Client: The most distinctive residue of this site is a leucine in a Pro-Leu-Asp stretch of the target, because the starting binder meets both its side chain and its backbone. The target is a Halobacterial output domain-containing protein from Halorubellus, and the binder is a nanobody. I number each chain sequentially from its first residue.
Target sequence: MNAPSFEPTFDADDGRYHLECSWDGRDQPGLVVIQAVADVLGRDPLDLEPLQATVDVDALTKLLTRHETPSLLVTFEYADATVTIDRSGSVTIDPD
Starting nanobody: QVQLQESGGGLVQPGGSLRLSCAASGSILSFFMMGWYRQAPGKQRELVAAIDIDGDTNYADSVKGRFTISRDNAKNTVYLQMNSLKPEDTAVYYCTALDKDTAEQYWGQGTQVTVSS

A model of the two together, with the target as the first chain:
């Protein structure tokens, strides 16, 4: 793998994995979720259940990328992990 | 509508080789990842090989050193070169791909590979 992005960092204080992204750039929230969860679980992204079966990826992207003043935090279960994602680009993964 | 079509399956003797191809049709596409699953009768489907858009690969332990995955990004096509085939490789092989823009995953209809004397 030549790309260094999407490597979640373990935080021993909360027992969770974190990464920072930019929704205004090239990061697609659905792909970020799939890749980050796969990395945390030690699995291939193609080997996870389809994210589209869990959340509406288009709707998630619209919620995260709209230019609004209120903060937004979205939490859902996906592929044996709990994912929390916000408009600032913060992604947190809590494996089961 | 996106369709994945496998080809190259067939009957081969143990120790032989086959090359599978999978081409996407229906629209211009950009896949983040493409790969191959297989399923033998009475068994669960297993990921055999995967390749991402940068060319990084991953293989199941059972096929490492014998199978090689590659892709042609210009044609949205993925290949699986299968060498030193064993009877245990007998299965239906399915192509799969993950769309870069939508995060949608697609599967093909499958192609039969049979390794028998």
């Amino acid at each position: 793998m030549n790309a260094p992005s999407f490597e979640p960092t373990f935080d021993a204080d909360d027992g969770r994995y974190h990464l920072e992204c930019s929704w205004d750039g090239r990061d697609q929230p659905g792909l970020v979720v799939i890749q980050a969860v796969a990395d945390v679980l030690g699995r291939d992204p193609l080997d996870l259940e389809p994210l589209q079966a869990t959340v509406d990826v288009d709707a998630l992207t619209k919620l995260l990328t709209r230019h609004e003043t209120p903060s937004l935090l979205v939490t859902f279960e996906y592929a044996d992990a709990t994912v929390t994602i916000d408009r600032s680009g913060s992604v947190t993964i809590d494996p089961d | 509508q996106v369709q994945l079509q496998e080809s190259g399956g067939g009957l081969v003797q143990p120790g032989g080789s086959l090359r599978l191809s999978c081409a996407a049709s229906g629209s211009i596409l950009s896949f983040f990842m493409m790969g191959w699953y297989r399923q033998a009768p009475g068994k669960q489907r297993e990921l055999v090989a995967a390749i991402d858009i940068d060319g990084d690969t991953n293989y199941a332990d059972s096929v490492k050193g014998r199978f090689t995955i590659s892709r042609d990004n210009a044609k949205n096509t993925v290949y699986l070169q299968m060498n030193s085939l064993k009877p245990e490789d007998t299965a239906v092989y399915y192509c799969t791909a993950l769309d870069k823009d939508t995060a949608e995953q697609y599967w093909g209809q499958g192609t039969q590979v049979t390794v028998s004397s």
That leucine is Leu46. What surrounds it, and how far can the answers be trusted?

Consultant: Every structure and every binding result discussed here is computed by a structure prediction model; none is measured. In the starting pose, the binder's Met33, Thr96 and Gln105 pack against target Leu46, and the side chains of binder Tyr37 and Gln105 hydrogen-bond to its backbone. To one side, binder Phe32, Leu98 and Ala103 cover a patch around target Gly30, Leu31, Ile34 and Gln35. To the other, the tip of CDR3 reaches target Gln52.

Client: Start with CDR1. Phe32 sits against target Leu31 and Gln35. What does the mutation Phe32 to Met do?

Consultant: It scores far below the starting design, which stays the incumbent. Phe32 lays an aromatic ring on target Leu31 and Gln35. With Met32 the model settles on no reliable placement, so there are no new contacts to read. Methionine is also hydrophobic, so the loss of the ring may be what matters.

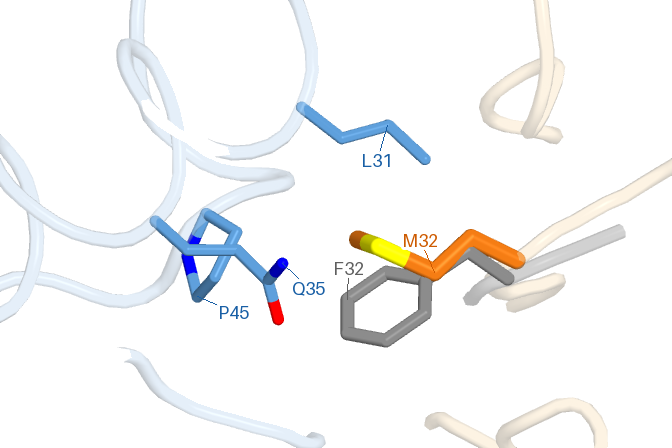
Old side chain in gray, new one in orange and target residues in blue: Phe32 to Met, with target Leu31, Gln35 and Pro45. Here and below, any dashes link polar atoms that lie close in one sampled model; some don't hold up in repeat predictions, and the text doesn't count them.

Client: At the tip of CDR3, Glu104 rests on target Gln52. What about Glu104 to Leu?

Consultant: This mutation is predicted to be advantageous, and the candidate becomes the incumbent. Leu104 still packs on target Gln52, so the direct contact looks much the same. Around it, binder Leu47 now packs on target Asp47, and Ala103 reaches target Leu31. The backbone hydrogen bond to target Gln52 passes from binder Thr102 to Gln105, whose side chain lets go of the Leu46 backbone. A plausible reason for the gain is that an uncharged, hydrophobic side chain suits this spot better than a charged one.

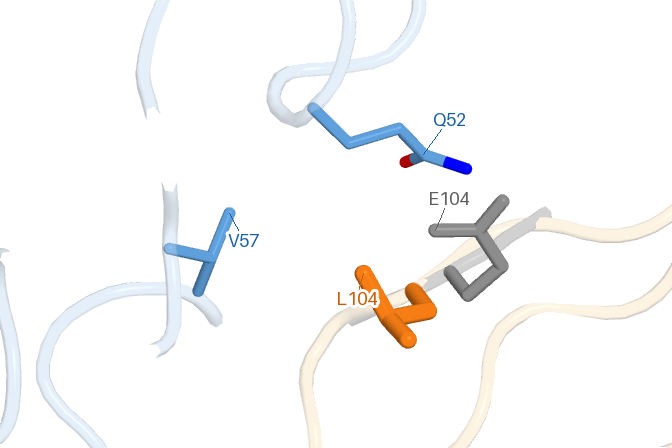
Glu104 to Leu, with target Gln52 and Val57.

Client: Back in CDR1, Gly35 only just reaches target Leu46. What happens with Gly35 to Val?

Consultant: The candidate scores far below the incumbent and is dropped. Glycine has no side chain, and its touch on target Leu46 is marginal. With Val35 the prediction gives no dependable pose. The likely problem is size: valine adds bulk where the incumbent has none.

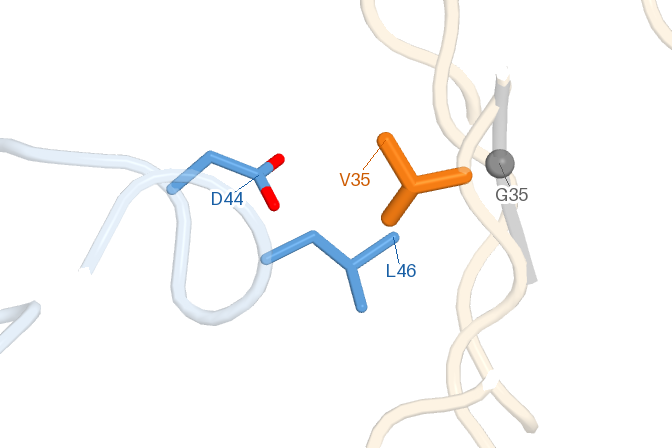
Gly35 to Val, laid onto the earlier design's pose, with target Asp44 and Leu46.

Client: Next to Leu104 is Gln105, now holding target Gln52 only through its own backbone. What does Gln105 to Arg change?

Consultant: The candidate scores above the incumbent and replaces it. Arg105 keeps the backbone hydrogen bond to target Gln52 and puts its side chain to work: it hydrogen-bonds to the backbone of target Leu46 and Leu48, and packs on target Leu46 and Pro50. Arginine is longer than glutamine and rich in hydrogen-bonding groups, which probably explains the improvement.

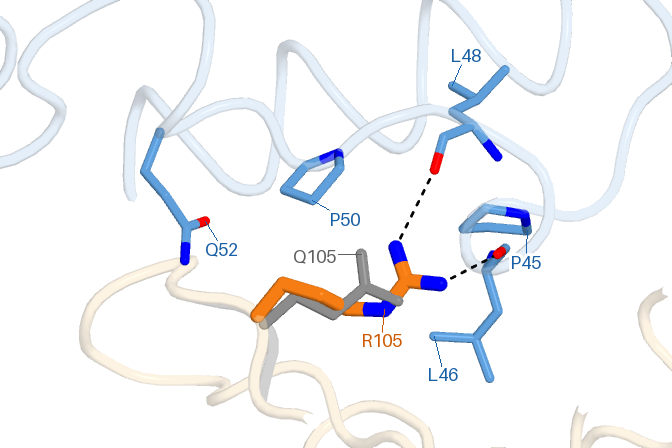
Gln105 to Arg, with target Pro45, Leu46, Leu48, Pro50 and Gln52.

Client: Is it the hydrogen bonding or the greasy part of Arg105 that counts? Try Arg105 to Leu.

Consultant: Leucine here is predicted to be severely damaging, so Arg105 stays. Leu105 still packs on target Pro50 and keeps the backbone hydrogen bond to target Gln52. Gone are the side-chain hydrogen bonds to the backbone of target Leu46 and Leu48, along with the packing on Leu46. Leucine's side chain cannot form hydrogen bonds, which fits the drop.

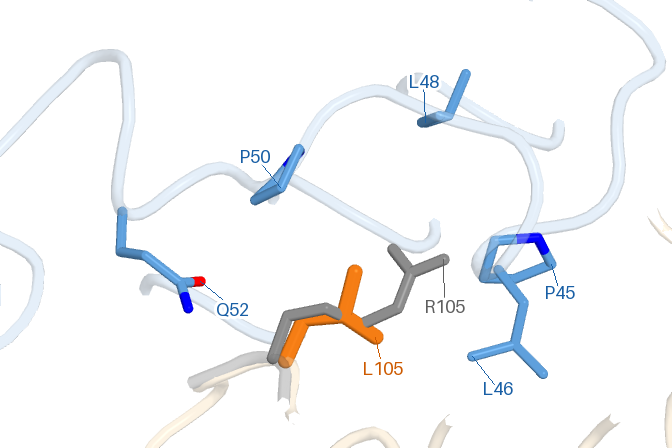
Arg105 to Leu, with target Pro45, Leu46, Leu48, Pro50 and Gln52.

Client: Then keep a polar group but shorten it: Arg105 to Ser?

Consultant: That also lands far below the incumbent, which is unchanged. No trustworthy pose emerges for Ser105, so none of arginine's contacts can be shown to survive. Serine is polar but very short, and probably cannot reach what arginine reaches.

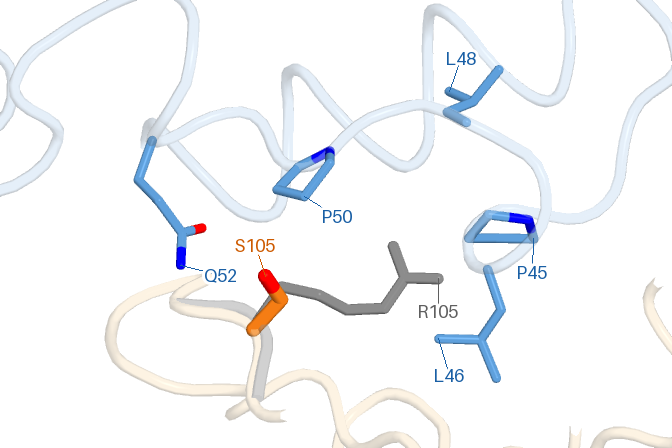
Arg105 to Ser, laid onto the earlier design's pose, with target Pro45, Leu46, Leu48, Pro50 and Gln52.

Client: Return to Leu104, which packs on target Gln52. Does Leu104 to Gly matter?

Consultant: It does: the mutation is predicted to be damaging, and Leu104 is kept. Gly104 makes only marginal contact with target Gln52. The simplest inference is that the site misses the bulk of the leucine side chain.

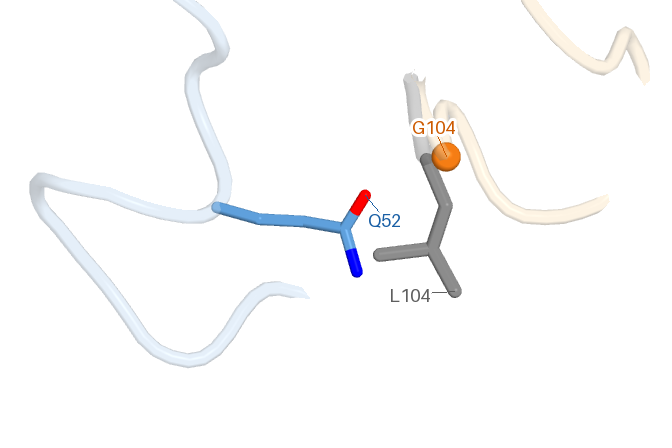
Leu104 to Gly, with target Gln52.

Client: Ala103 is small and lies on target Gly30 and Leu31. Would Ala103 to Val fill more space?

Consultant: It fills more space, yet scores below the incumbent, so Ala103 remains. Val103 holds target Gly30 and Leu31 and adds Gln28 and Val57. Meanwhile, binder Thr96 loses its packing on target Leu46. The extra bulk may disturb the fit nearby, so more contacts at one residue need not mean better predicted binding.

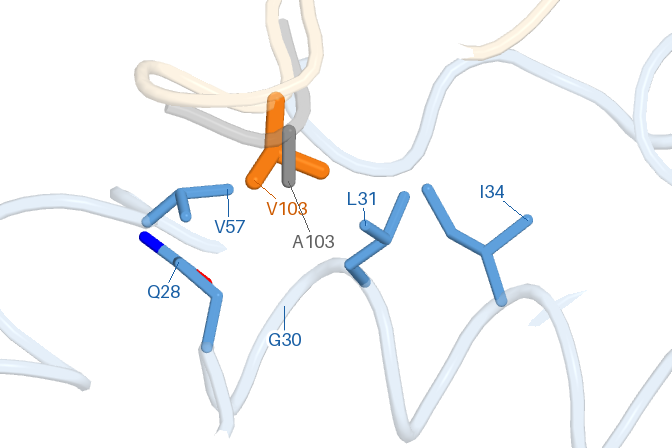
Ala103 to Val, with target Gln28, Gly30, Leu31, Ile34 and Val57.

Client: In CDR2, Asp54 has no steady contact with the target. What does Asp54 to Ala do?

Consultant: It is tolerated, scoring about level with the incumbent, which is retained. Ala54 makes only fleeting contact with target Met1 and Asn2. With so little contact before or after, a neutral result is unsurprising.

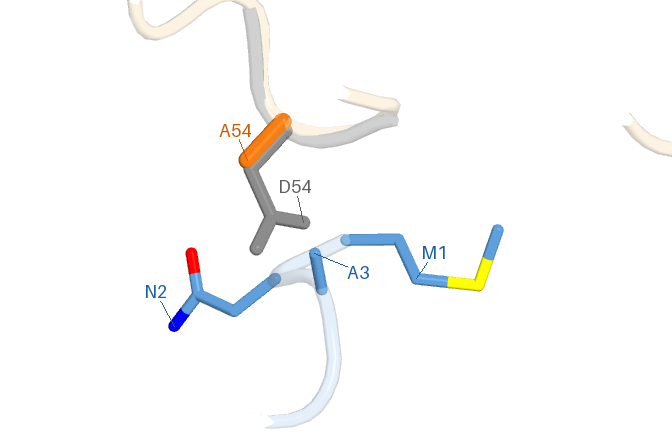
Asp54 to Ala, with target Met1, Asn2 and Ala3.

Client: Met33 in CDR1 packs on target Pro45 and Leu46. Is Met33 to Ala a loss?

Consultant: Not by the prediction: the two designs score about the same, and the incumbent keeps Met33. Ala33 gives up target Pro45 but still packs on Leu46. Elsewhere, binder Leu104 picks up target Val57 while Thr96 loses Leu46. These small exchanges may roughly cancel.

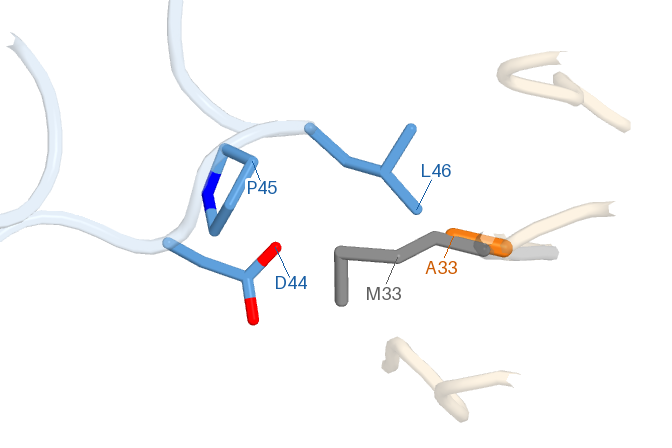
Met33 to Ala, with target Asp44, Pro45 and Leu46.

Client: Once more at 105, with a polar side chain of middling size: Arg105 to Asn?

Consultant: Asparagine is predicted to be damaging, though less so than leucine or serine, and Arg105 holds its place. Asn105 packs on target Pro50 and keeps the backbone hydrogen bond to target Gln52, but its side chain has no hydrogen bond to the backbone of Leu46 or Leu48. It is polar, so its shorter length is the likelier shortcoming.

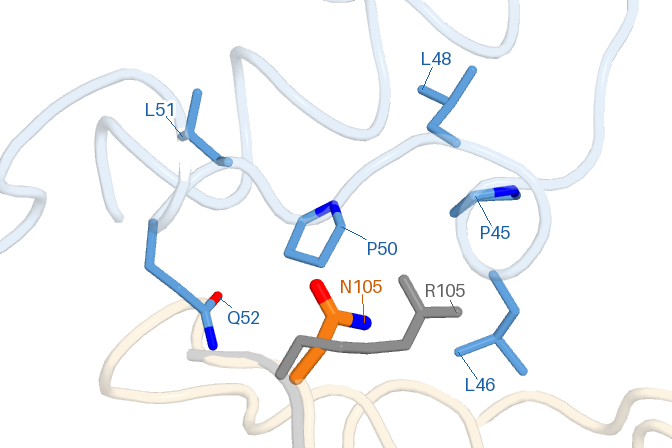
Arg105 to Asn, with target Pro45, Leu46, Leu48, Pro50, Leu51 and Gln52.

Client: Leu98 packs on target Leu31 and Ile34. If arginine suits 105, what of Leu98 to Arg?

Consultant: This candidate scores far below the incumbent, and Leu98 stays. Leu98 faces two hydrophobic target residues; with Arg98 the model finds no pose worth reading. A positive charge probably sits poorly in such a greasy patch.

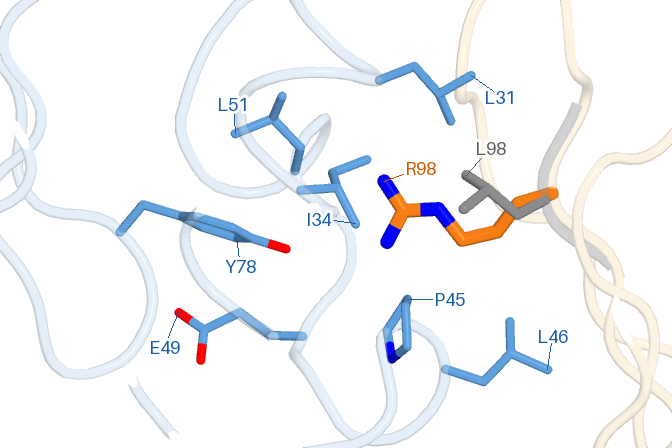
Leu98 to Arg, laid onto the earlier design's pose, with target Leu31, Ile34, Pro45, Leu46, Glu49, Leu51 and Tyr78.

Client: Asp52 in CDR2 has no steady target contact either. Can Asp52 to Phe create one?

Consultant: The prediction says no: the mutation is strongly damaging and is not carried forward. No reliable pose appears for Phe52. Since Asp52 makes no steady contact to lose, the contacts do not explain the fall. Swapping a small charged residue for a large aromatic one may simply not be accommodated.

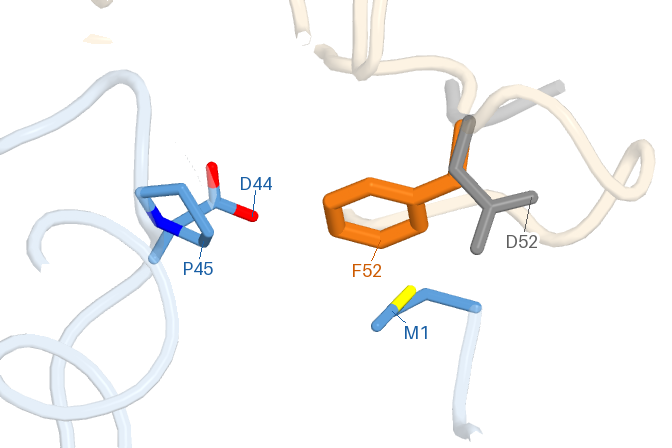
Asp52 to Phe, laid onto the earlier design's pose, with target Met1, Asp44 and Pro45.

Client: At 104 again, what about a residue that is nonpolar but rigid, Leu104 to Pro?

Consultant: It scores far below the incumbent, lower than glycine does, so Leu104 is retained. The packing on target Gln52 cannot be traced, because no confident placement results. Proline restricts the backbone as well as replacing the leucine side chain, and that stiffness may upset the loop.

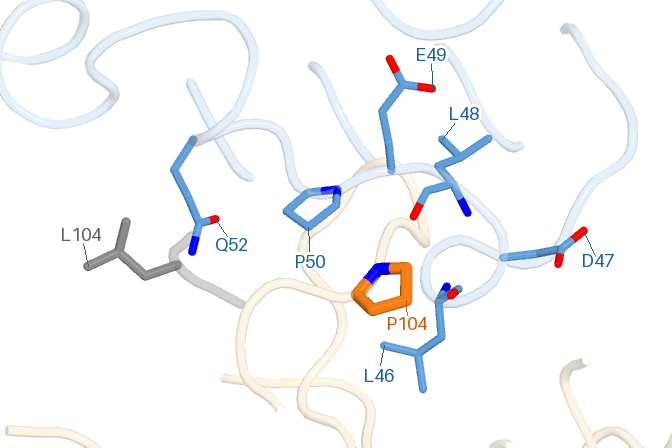
Leu104 to Pro, laid onto the earlier design's pose, with target Leu46, Asp47, Leu48, Glu49, Pro50 and Gln52.

Client: And Phe32 stripped back altogether, as Phe32 to Gly?

Consultant: Removing the side chain is predicted to be damaging, and Phe32 remains in the incumbent. Gly32 has no steady contact with the target, so the packing on target Leu31 and Gln35 is lost. Again the missing ring is the likely cause, though the contacts do not say why methionine fares worse than glycine.

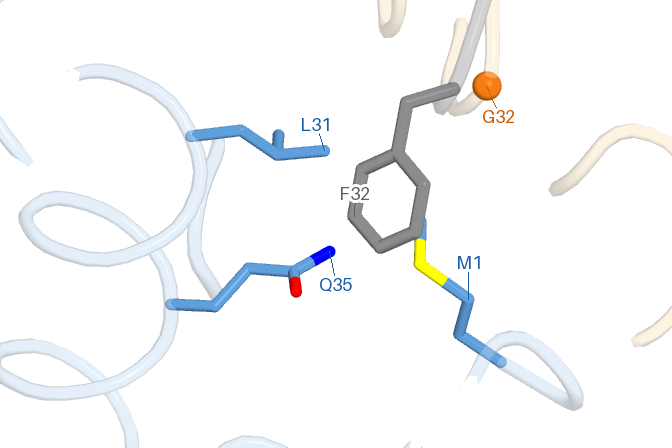
Phe32 to Gly, with target Met1, Leu31 and Gln35.

Client: What if Ala103 becomes larger still, with Ala103 to Ile?

Consultant: The candidate scores far below the incumbent, and Ala103 stays. Ile103 packs on target Gln28, Gly30, Leu31 and Val57, just as valine does, but binder Leu98 loses its packing on target Leu31. Too much bulk at 103 is again the likely fault.

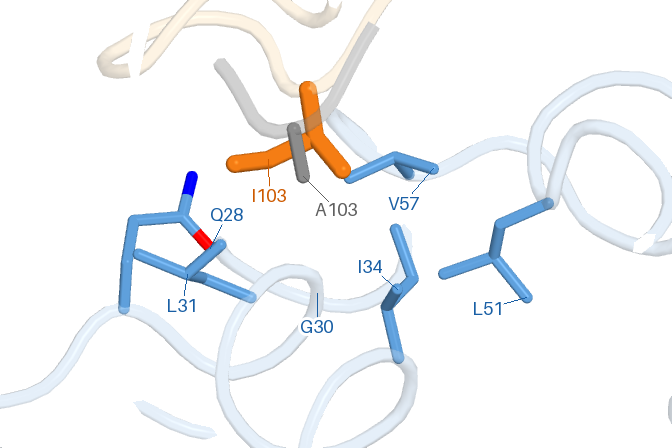
Ala103 to Ile, with target Gln28, Gly30, Leu31, Ile34, Leu51 and Val57.

Client: Which design stands at the end?

Consultant: The best candidate carries two mutations, Glu104 to Leu and Gln105 to Arg, and is predicted to score far above the starting design.
Final nanobody: QVQLQESGGGLVQPGGSLRLSCAASGSILSFFMMGWYRQAPGKQRELVAAIDIDGDTNYADSVKGRFTISRDNAKNTVYLQMNSLKPEDTAVYYCTALDKDTALRYWGQGTQVTVSS

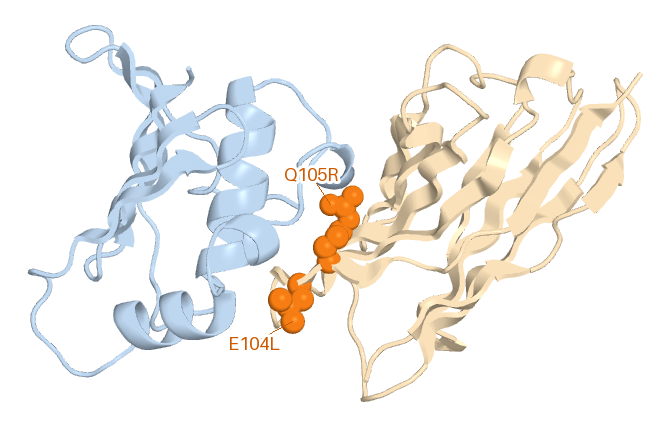
The whole final complex, target in pale blue and binder in pale orange, with the changed side chains at 104 and 105 as orange spheres.

Client: So what does this target want from a binder?

Consultant: The predictions favor a long side chain at 105 that can hydrogen-bond to the backbone of target Leu46 and Leu48 while packing on Leu46 and Pro50. Arginine does this; leucine, serine and asparagine all score lower. At 104 they favor leucine against target Gln52, over glutamate, glycine and proline.

Around target Leu31, they favor an aromatic side chain at 32, where methionine and glycine both lose, and a hydrophobic one at 98, where only arginine is tried as a replacement. Between these and the CDR3 tip, 103 should stay small: valine costs something and isoleucine more, despite their added contacts.

Avoid bulk at Gly35 and phenylalanine at Asp52, though the reason at 52 is unclear. Positions 33 and 54 look more forgiving, since alanine is tolerated at both. Binder Tyr37, Leu47, Asn58 and Thr96 also touch the target, but no mutation tests them directly, so their importance remains open.